Substitutions in a nanobody against a Nocardia DUF3263 protein

The starting design is a nanobody with no reliably predicted placement on its target, a DUF3263 domain-containing protein from Nocardia. Every structure and outcome here is computed, and none has been measured.

Target sequence: MDREDLTIIEFALLWQPYGGPPAEEILVNFGMTELRFRSRVVDILAARGTPTDRPLRRHARATLRSYFEIGRSAALARAAATRRP

Starting nanobody: QVQLQESGGGLVQPGGSLRLSCAASGFTFSDARMSWVRQAPGEGREWVSSILGDGSRTWYADSVKGRFTIARDNVKNTLYLLMDSLKSDDTAVYYCAKGHGKTLPPGSVYWGQGTQVTVSS

Predicted starting complex, target first:
Amino acid sequence: MDREDLTIIEFALLWQPYGGPPAEEILVNFGMTELRFRSRVVDILAARGTPTDRPLRRHARATLRSYFEIGRSAALARAAATRRP
Amino acid sequence: QVQLQESGGGLVQPGGSLRLSCAASGFTFSDARMSWVRQAPGEGREWVSSILGDGSRTWYADSVKGRFTIARDNVKNTLYLLMDSLKSDDTAVYYCAKGHGKTLPPGSVYWGQGTQVTVSS
């Protein structure tokens, strides 16, 4: 996990008790929409990882499970809707 | 009270340079990630750049990369944006912004009043 990915995961973990980071916090810290941030978290945590970062990935997947699944499902549904020819 | 006050905006010709300043108070400045965000008339807010509290890392939007430099002075509690090679597309109100640090409970994003940058061709 590189430094940017680690920063994103730590930020998601920080905000998890409050229902995830507000859109304004995501904008000023990462230059992203809330939807892009959720998709980025899903992508980072879907990777297998190395022995060094695997414990953090396991903790983050467990702690962010509802946020991660909700964000992923919403992102996939929205992407499918917008890409329909 | 978190207070952010921008200055240094103005009218400049294309290819010109400006330095924006943001005076910060009411929080531990060296702990906070700081950002510049701009808004052109009739547009949404556009993130420009961010810097870590200790200044060890910076980020830039692709539209400004190589032309703008974010910097901070943690002794003077001041954030800077050094803008070179300015273009008409850079015309906007520029805001200094403080996001949530690592302190809980999380707070709102704090914004300055903004400073107008106008690049006139």
């Amino acid at each position: 996990m590189d430094r940017e990915d680690l920063t994103i995961i730590e930020f998601a973990l920080l905000w998890q008790p409050y229902g995830g980071p507000p859109a304004e916090e995501i904008l000023v810290n990462f230059g992203m929409t809330e939807l892009r941030f959720r998709s980025r978290v899903v992508d980072i945590l879907a990777a297998r990882g190395t022995p060094t970062d695997r414990p953090l990935r396991r903790h983050a997947r467990a702690t962010l499970r509802s946020y991660f699944e909700i964000g992923r499902s919403a992102a996939l549904a929205r992407a499918a809707a917008t890409r329909r020819p | 009270q978190v207070q952010l006050q921008e200055s240094g905006g103005g009218l400049v010709q294309p290819g010109g340079s400006l330095r924006l300043s943001c005076a910060a108070s009411g929080f531990t400045f060296s702990d906070a990630r700081m950002s510049w965000v701009r808004q052109a008339p009739g547009e949404g807010r556009e993130w420009v750049s961010s810097i870590l509290g200790d200044g060890s890392r910076t980020w830039y939007a692709d539209s400004v990369k190589g032309r703008f430099t974010i910097a901070r002075d943690n002794v003077k509690n001041t954030l800077y944006l050094l803008m070179d090679s300015l273009k008409s597309d850079d015309t906007a109100v520029y805001y200094c912004a403080k996001g949530h640090g690592k302190t809980l409970p999380p707070g709102s994003v704090y914004w300055g009043q903004g400073t107008q940058v106008t690049v006139s061709s």

Residues are numbered sequentially along each chain, without an antibody numbering scheme. Each candidate carries substitutions in the nanobody and is compared with the parent, the best design so far.

1. What happens with L52H in CDR2 and G107S in CDR3? The candidate scores about level with the parent. Its His52 finds no lasting partner, and its Ser107 only grazes the target's Trp15 and Glu25. Neither polar side chain seems to add much, and the starting design remains the parent.

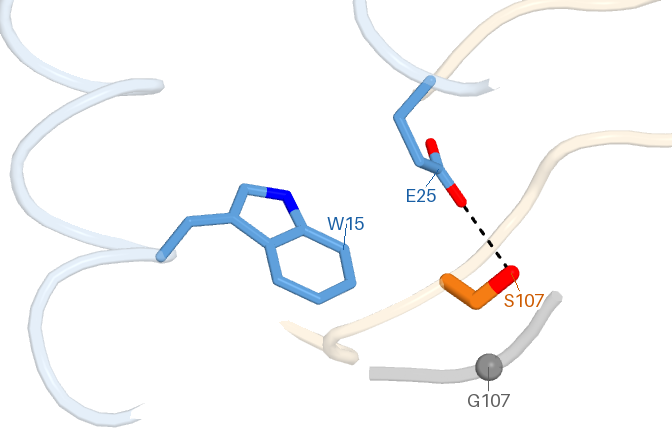
G107S is shown with target Trp15 and Glu25, with the old residue in gray, the new one in orange and the target in blue. The close-ups each come from a single predicted structure, whose polar contacts are dashed; the text follows the consensus of the predictions, so the two can differ.

2. Suppose CDR3 receives an aromatic ring through G101F: how does it fare? It scores far above the parent. The nanobody now takes a defined position, with its Phe101 against the target's Thr7, Phe11 and Phe30. A ring can cover this largely nonpolar patch as glycine cannot, which plausibly helps settle the complex. G101F is carried forward.

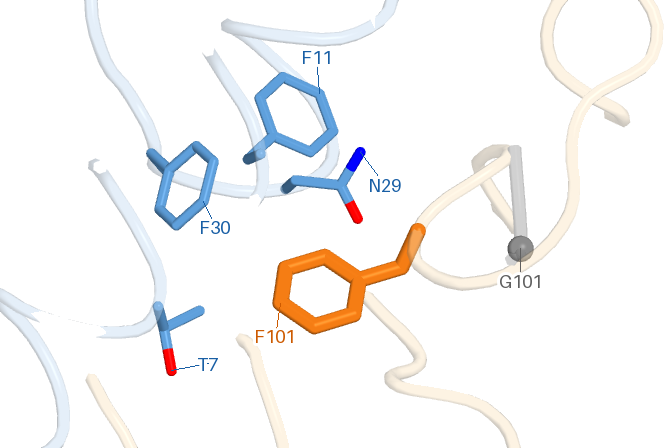
G101F is shown with target Thr7, Phe11, Asn29 and Phe30.

3. What about G99Q, at another CDR3 glycine? This candidate scores far below the parent and is dropped. The parent's Gly99 lightly brushes the target's Glu25, Val28 and Asn29, whereas with glutamine no dependable arrangement emerges. A glycine so near the target may be useful because it takes up little room, even though it makes little contact.

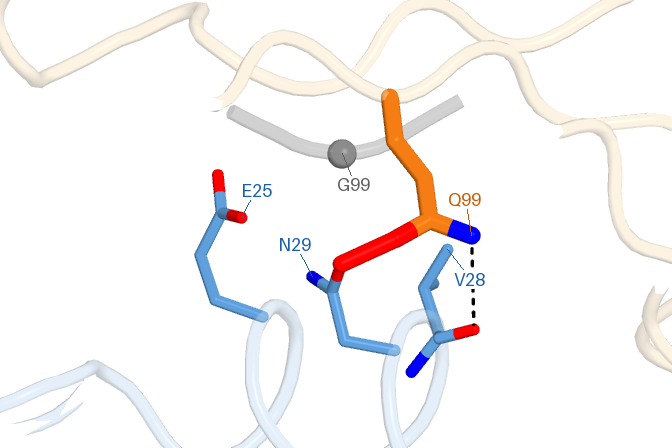
G99Q is shown with target Glu25, Val28 and Asn29.

4. How does a positive charge in CDR3, from H100K, affect the result? The candidate scores about the same as the parent, which stays. The nanobody's His100 rests against the target's Glu25 and hydrogen-bonds to it through both backbone and side chain, while Lys100 hardly reaches it. Opposite charges evidently do not guarantee a salt bridge. The contacts leave unexplained why losing those bonds costs so little.

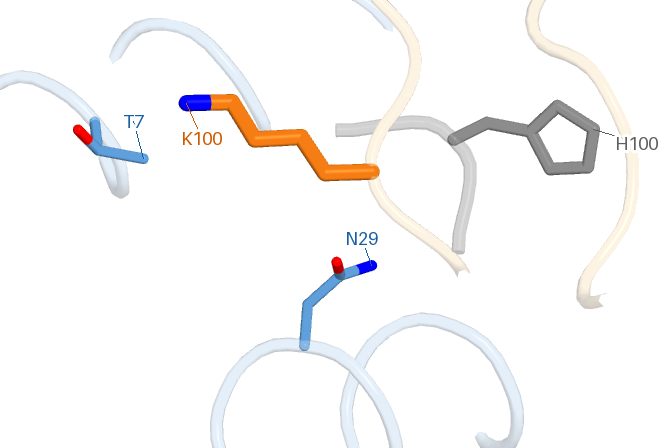
H100K is shown with target Thr7 and Asn29, with the old binder laid onto the new pose.

5. What if R33Q removes an arginine from CDR1 while G99R adds one to CDR3? The pair scores far below the parent and is set aside. The parent's Arg33 forms a salt bridge with the target's Glu4, and it also lies against target Asn29 and hydrogen-bonds to that residue's backbone. The candidate has no trustworthy placement. Losing those interactions, crowding the space at nanobody position 99, or both could be responsible.

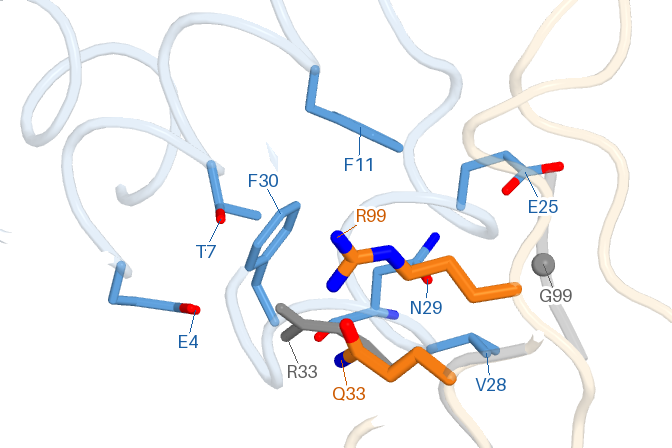
R33Q and G99R are laid onto the earlier design's pose, with target residues including Glu4, Glu25, Val28 and Asn29.

6. Where do two CDR3 tyrosines, H100Y and V109Y, leave the design? It scores far below the parent, and neither is kept. The parent's Val109 nestles against the target's Glu24, Glu25 and Val28 and makes a backbone hydrogen bond to Glu24, while its His100 holds Glu25. With the tyrosines, the complex loses its defined arrangement. A large ring may fit poorly where a compact valine sits, although this pair cannot tell us which substitution matters.

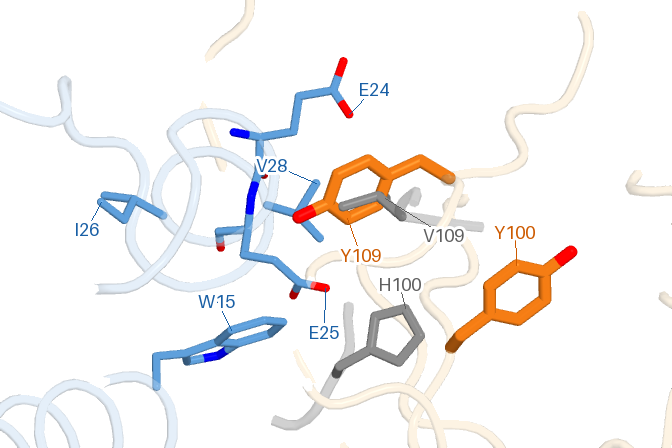
V109Y and H100Y are shown with target Trp15, Glu24, Glu25, Ile26 and Val28.

7. And two asparagines, R57N in CDR2 with H100N in CDR3? This candidate scores below the parent and is not retained. Its Asn100 keeps the packing and hydrogen bonds that histidine makes with the target's Glu25, and its position 57 merely trades a faint contact with target Glu4 for one with target Arg3. Farther along CDR3, however, Leu104 loses its packing against the target's Leu14, as does Pro106 against the target's Tyr18. The cost may lie in this subtle shift of the loop, which either substitution could cause.

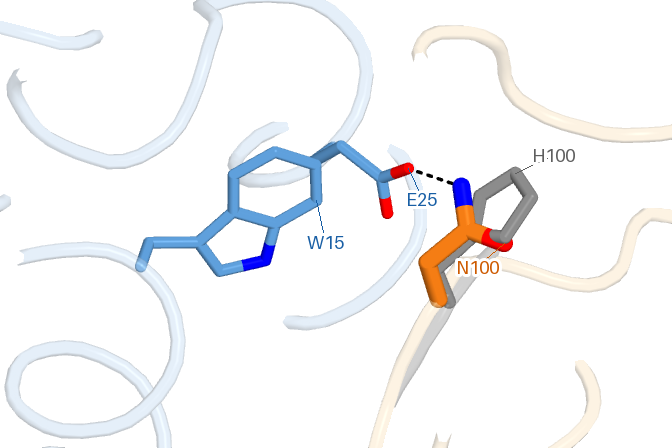
H100N is shown with target Trp15 and Glu25.

8. What does G107F do in CDR3? It scores roughly even with the parent, so glycine stays. The nanobody's Gly107 skims the target's Glu25, and Phe107 only skims the target's Trp15. Nearby, the loop's Pro105 comes to rest on target Trp15 and Tyr18, while its Pro106 leaves Tyr18. The packing seems to be redistributed with little net gain.

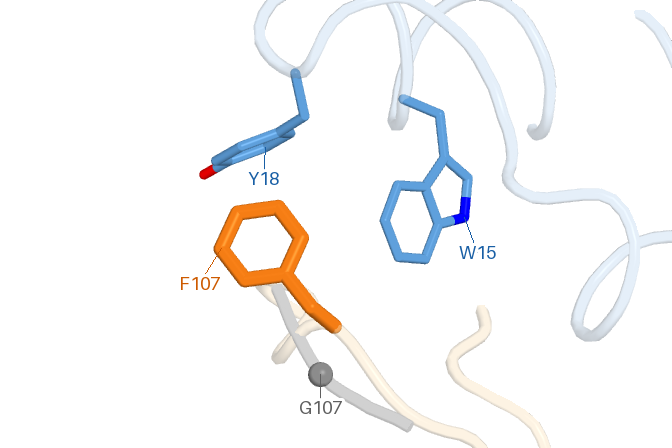
G107F is shown with target Trp15 and Tyr18.

9. How does V109R, near the end of CDR3, turn out? The candidate scores far below the parent and is discarded. Arginine might look suited to the target's acidic Glu24 and Glu25, but valine's snug fit against those residues and Val28 gives way to an uncertain placement. Glutamate has a nonpolar stem as well as a charged tip, and this spot appears to prefer a compact hydrophobic partner. That reading also fits the candidate containing V109Y.

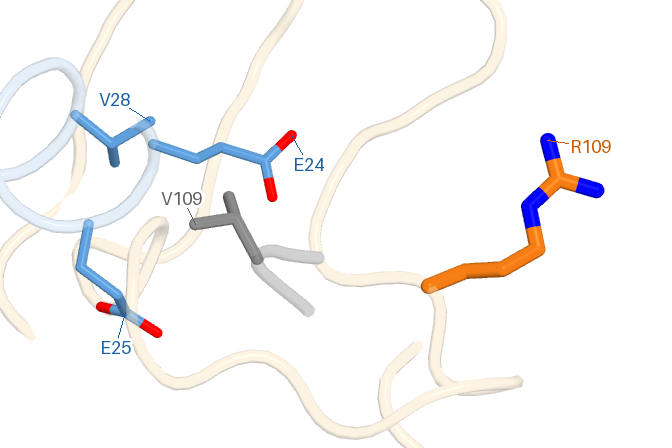
V109R is laid onto the earlier design's pose, with target Glu24, Glu25 and Val28.

10. What follows when R33L puts a hydrophobic side chain in CDR1? It scores far below the parent, and arginine is retained. Leucine can supply neither the salt bridge to the target's Glu4 nor the side-chain hydrogen bond to the backbone of target Asn29, and the nanobody no longer docks reliably. Because this substitution comes alone, it suggests that losing Arg33 could also account for the earlier result with R33Q and G99R.

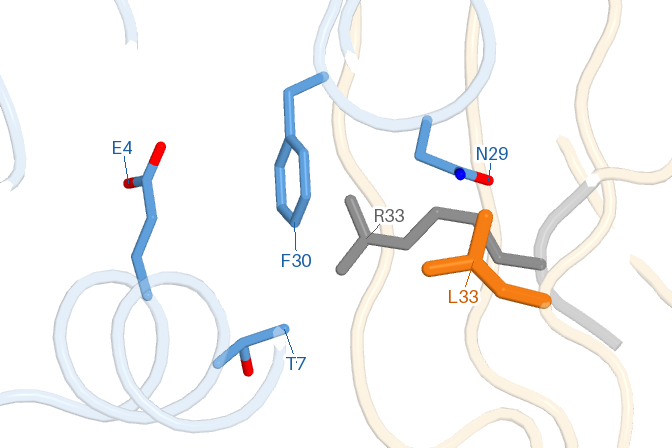
R33L is shown with target Glu4, Thr7, Asn29 and Phe30.

11. What would you expect from F101E, which exchanges a CDR3 ring for an acid? It scores on a par with the parent, which stays in place. The ring's contacts with the target's Thr7, Phe11 and Phe30 disappear, and Glu101 makes no consistent contact. However, the nanobody's His100 now leans on target Phe11 and moves its backbone hydrogen bond from target Glu25 to Asn29. The loop's Pro106 also replaces Leu104 against target Leu14. CDR3 apparently has a second arrangement that compensates for the missing ring.

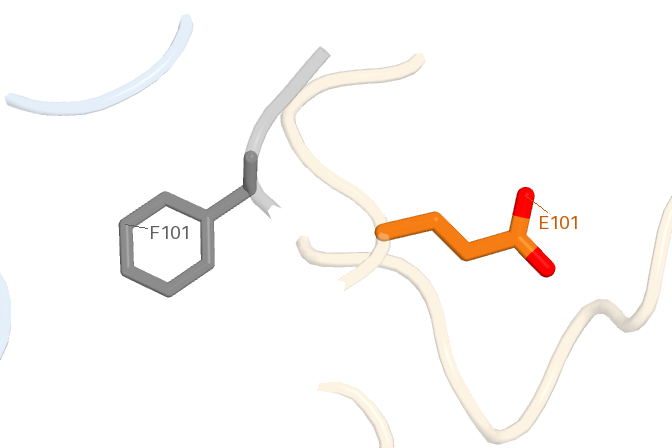
F101E is shown with the old binder laid onto the new pose and no target residue close enough to draw.

12. What comes of combining H100I and F101G in CDR3? The candidate scores above the parent and takes its place. Its Gly101 has no stable contact, but its Ile100 presses against the target's Phe11 and Asn29 and makes a backbone hydrogen bond to Asn29, in place of histidine's bonds to Glu25. This resembles the F101E arrangement, now with a fully hydrophobic side chain on the target's ring. Since F101G restores the original glycine, the new parent differs from the start only by H100I, so its advantage over the start belongs to that substitution.

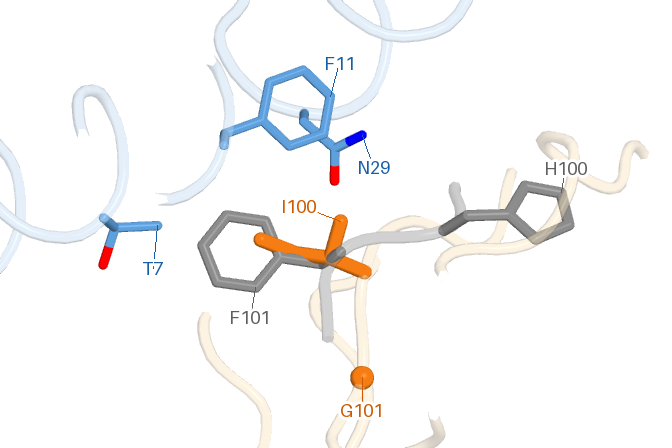
H100I and F101G are shown with target Thr7, Phe11 and Asn29, with the old binder laid onto the new pose.

13. How does CDR3 respond to G99Y together with P106G? The combination scores far below the parent and is not kept. The parent's Gly99 lies just within reach of the target's Val28 and Asn29, and its Pro106 sits on the target's Leu14. The candidate finds no convincing position. Tyrosine may crowd the interface, as glutamine and arginine may at the same position, while glycine in place of proline may loosen the loop. Their effects cannot be separated here.

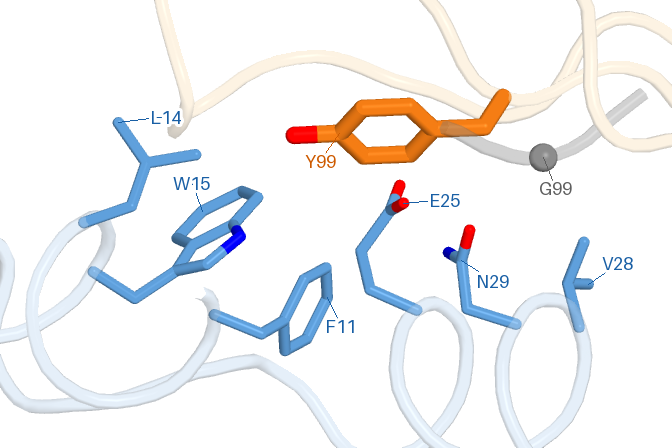
G99Y is shown with target Phe11, Leu14, Trp15, Glu25, Val28 and Asn29.

14. What about P106N as the only substitution? It scores far below the parent, so proline stays. The nanobody's Asn106 does not maintain proline's contact with the target's Leu14, and its Ile100 also stops packing against the target's Asn29. Proline offers a nonpolar surface and restricts the backbone, so it may both cover the target and hold the rest of CDR3 in shape.

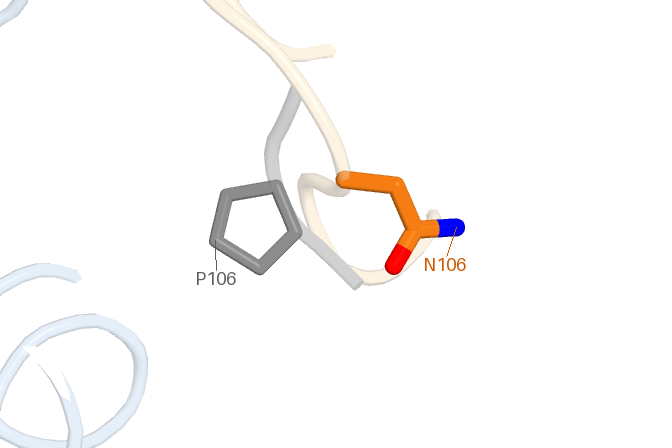
P106N is shown with the old binder laid onto the new pose and no target residue near enough to draw.

15. And what of P105E, at the neighbouring CDR3 proline? This candidate scores above the parent and is carried forward. The nanobody's Pro105 has no persistent contact in the parent, and Glu105 only brushes the target's Leu14. These contacts do not explain the gain, though a change in the loop's flexibility or its exposure to water might contribute.

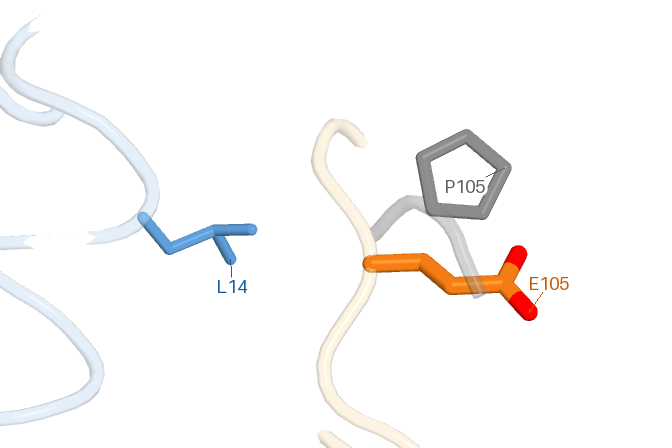
P105E is shown with target Leu14.

16. How does a small polar residue in CDR1, from R33S, compare? It scores far below the parent, which is retained. Serine can form hydrogen bonds, but it is uncharged and probably too short to reproduce arginine's links to the target's Glu4 and Asn29. The placement becomes uncertain, as it does in the candidates with glutamine or leucine here, suggesting that this position needs reach and positive charge.

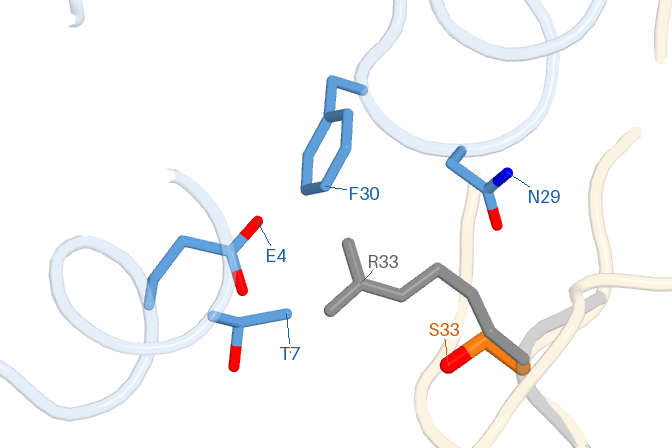
R33S is laid onto the earlier design's pose, with target Glu4, Thr7, Asn29 and Phe30.

The best design in the series is candidate 15, which differs from the start by H100I and P105E. It scores far above the starting design, and its interface is predicted with confidence.

Final nanobody: QVQLQESGGGLVQPGGSLRLSCAASGFTFSDARMSWVRQAPGEGREWVSSILGDGSRTWYADSVKGRFTIARDNVKNTLYLLMDSLKSDDTAVYYCAKGIGKTLEPGSVYWGQGTQVTVSS

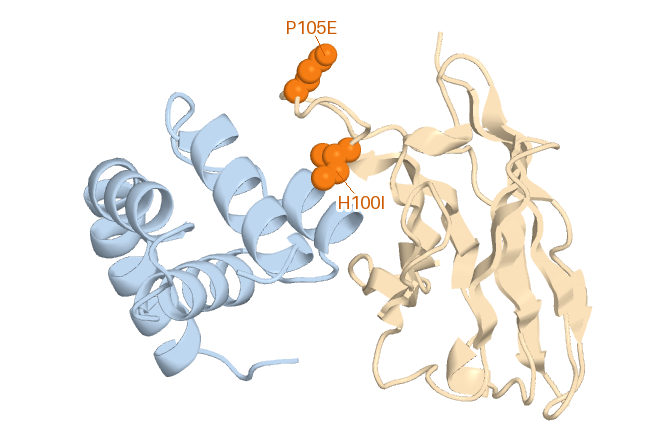
The whole final complex is shown with the target in pale blue, the binder in pale orange and the side chains that differ from the start as orange spheres.

What, then, does this target want from a binder? The predictions favor arginine at nanobody position 33, reaching the target's Glu4 and the backbone of its Asn29, together with a CDR3 that lays nonpolar side chains against the target's helices. In that loop, Ile100 covers target Phe11 and Asn29, Pro106 meets target Leu14, Trp15 and Tyr18, and the compact Val109 fits against target Glu24, Glu25 and Val28. Phenylalanine at nanobody position 101 is another way to cover Phe11, though that design scores below the one with Ile100. Glutamate is favored over proline at position 105, for reasons that remain unclear.

Other contacts support the modelled interface, mostly at positions not varied here. The framework's Arg45 forms a salt bridge with target Glu24, to which the framework's Trp111 also hydrogen-bonds. The nanobody's Gly107 and Ser108 hydrogen-bond to target Glu25, and its Ser35, Ala97 and Trp111 gather around target Val28. Its Trp47 rests on target Leu27 and Gly31, its Trp59 on target Glu4, and its Leu104 on target Glu10.

The predictions argue against replacing the nanobody's Arg33 with a shorter neutral residue, putting a large side chain at Gly99 or Val109, or giving up Pro106. Although the target site is acidic, no candidate with a newly placed lysine or arginine scores above its parent, so positive charge appears to help only where it also fits.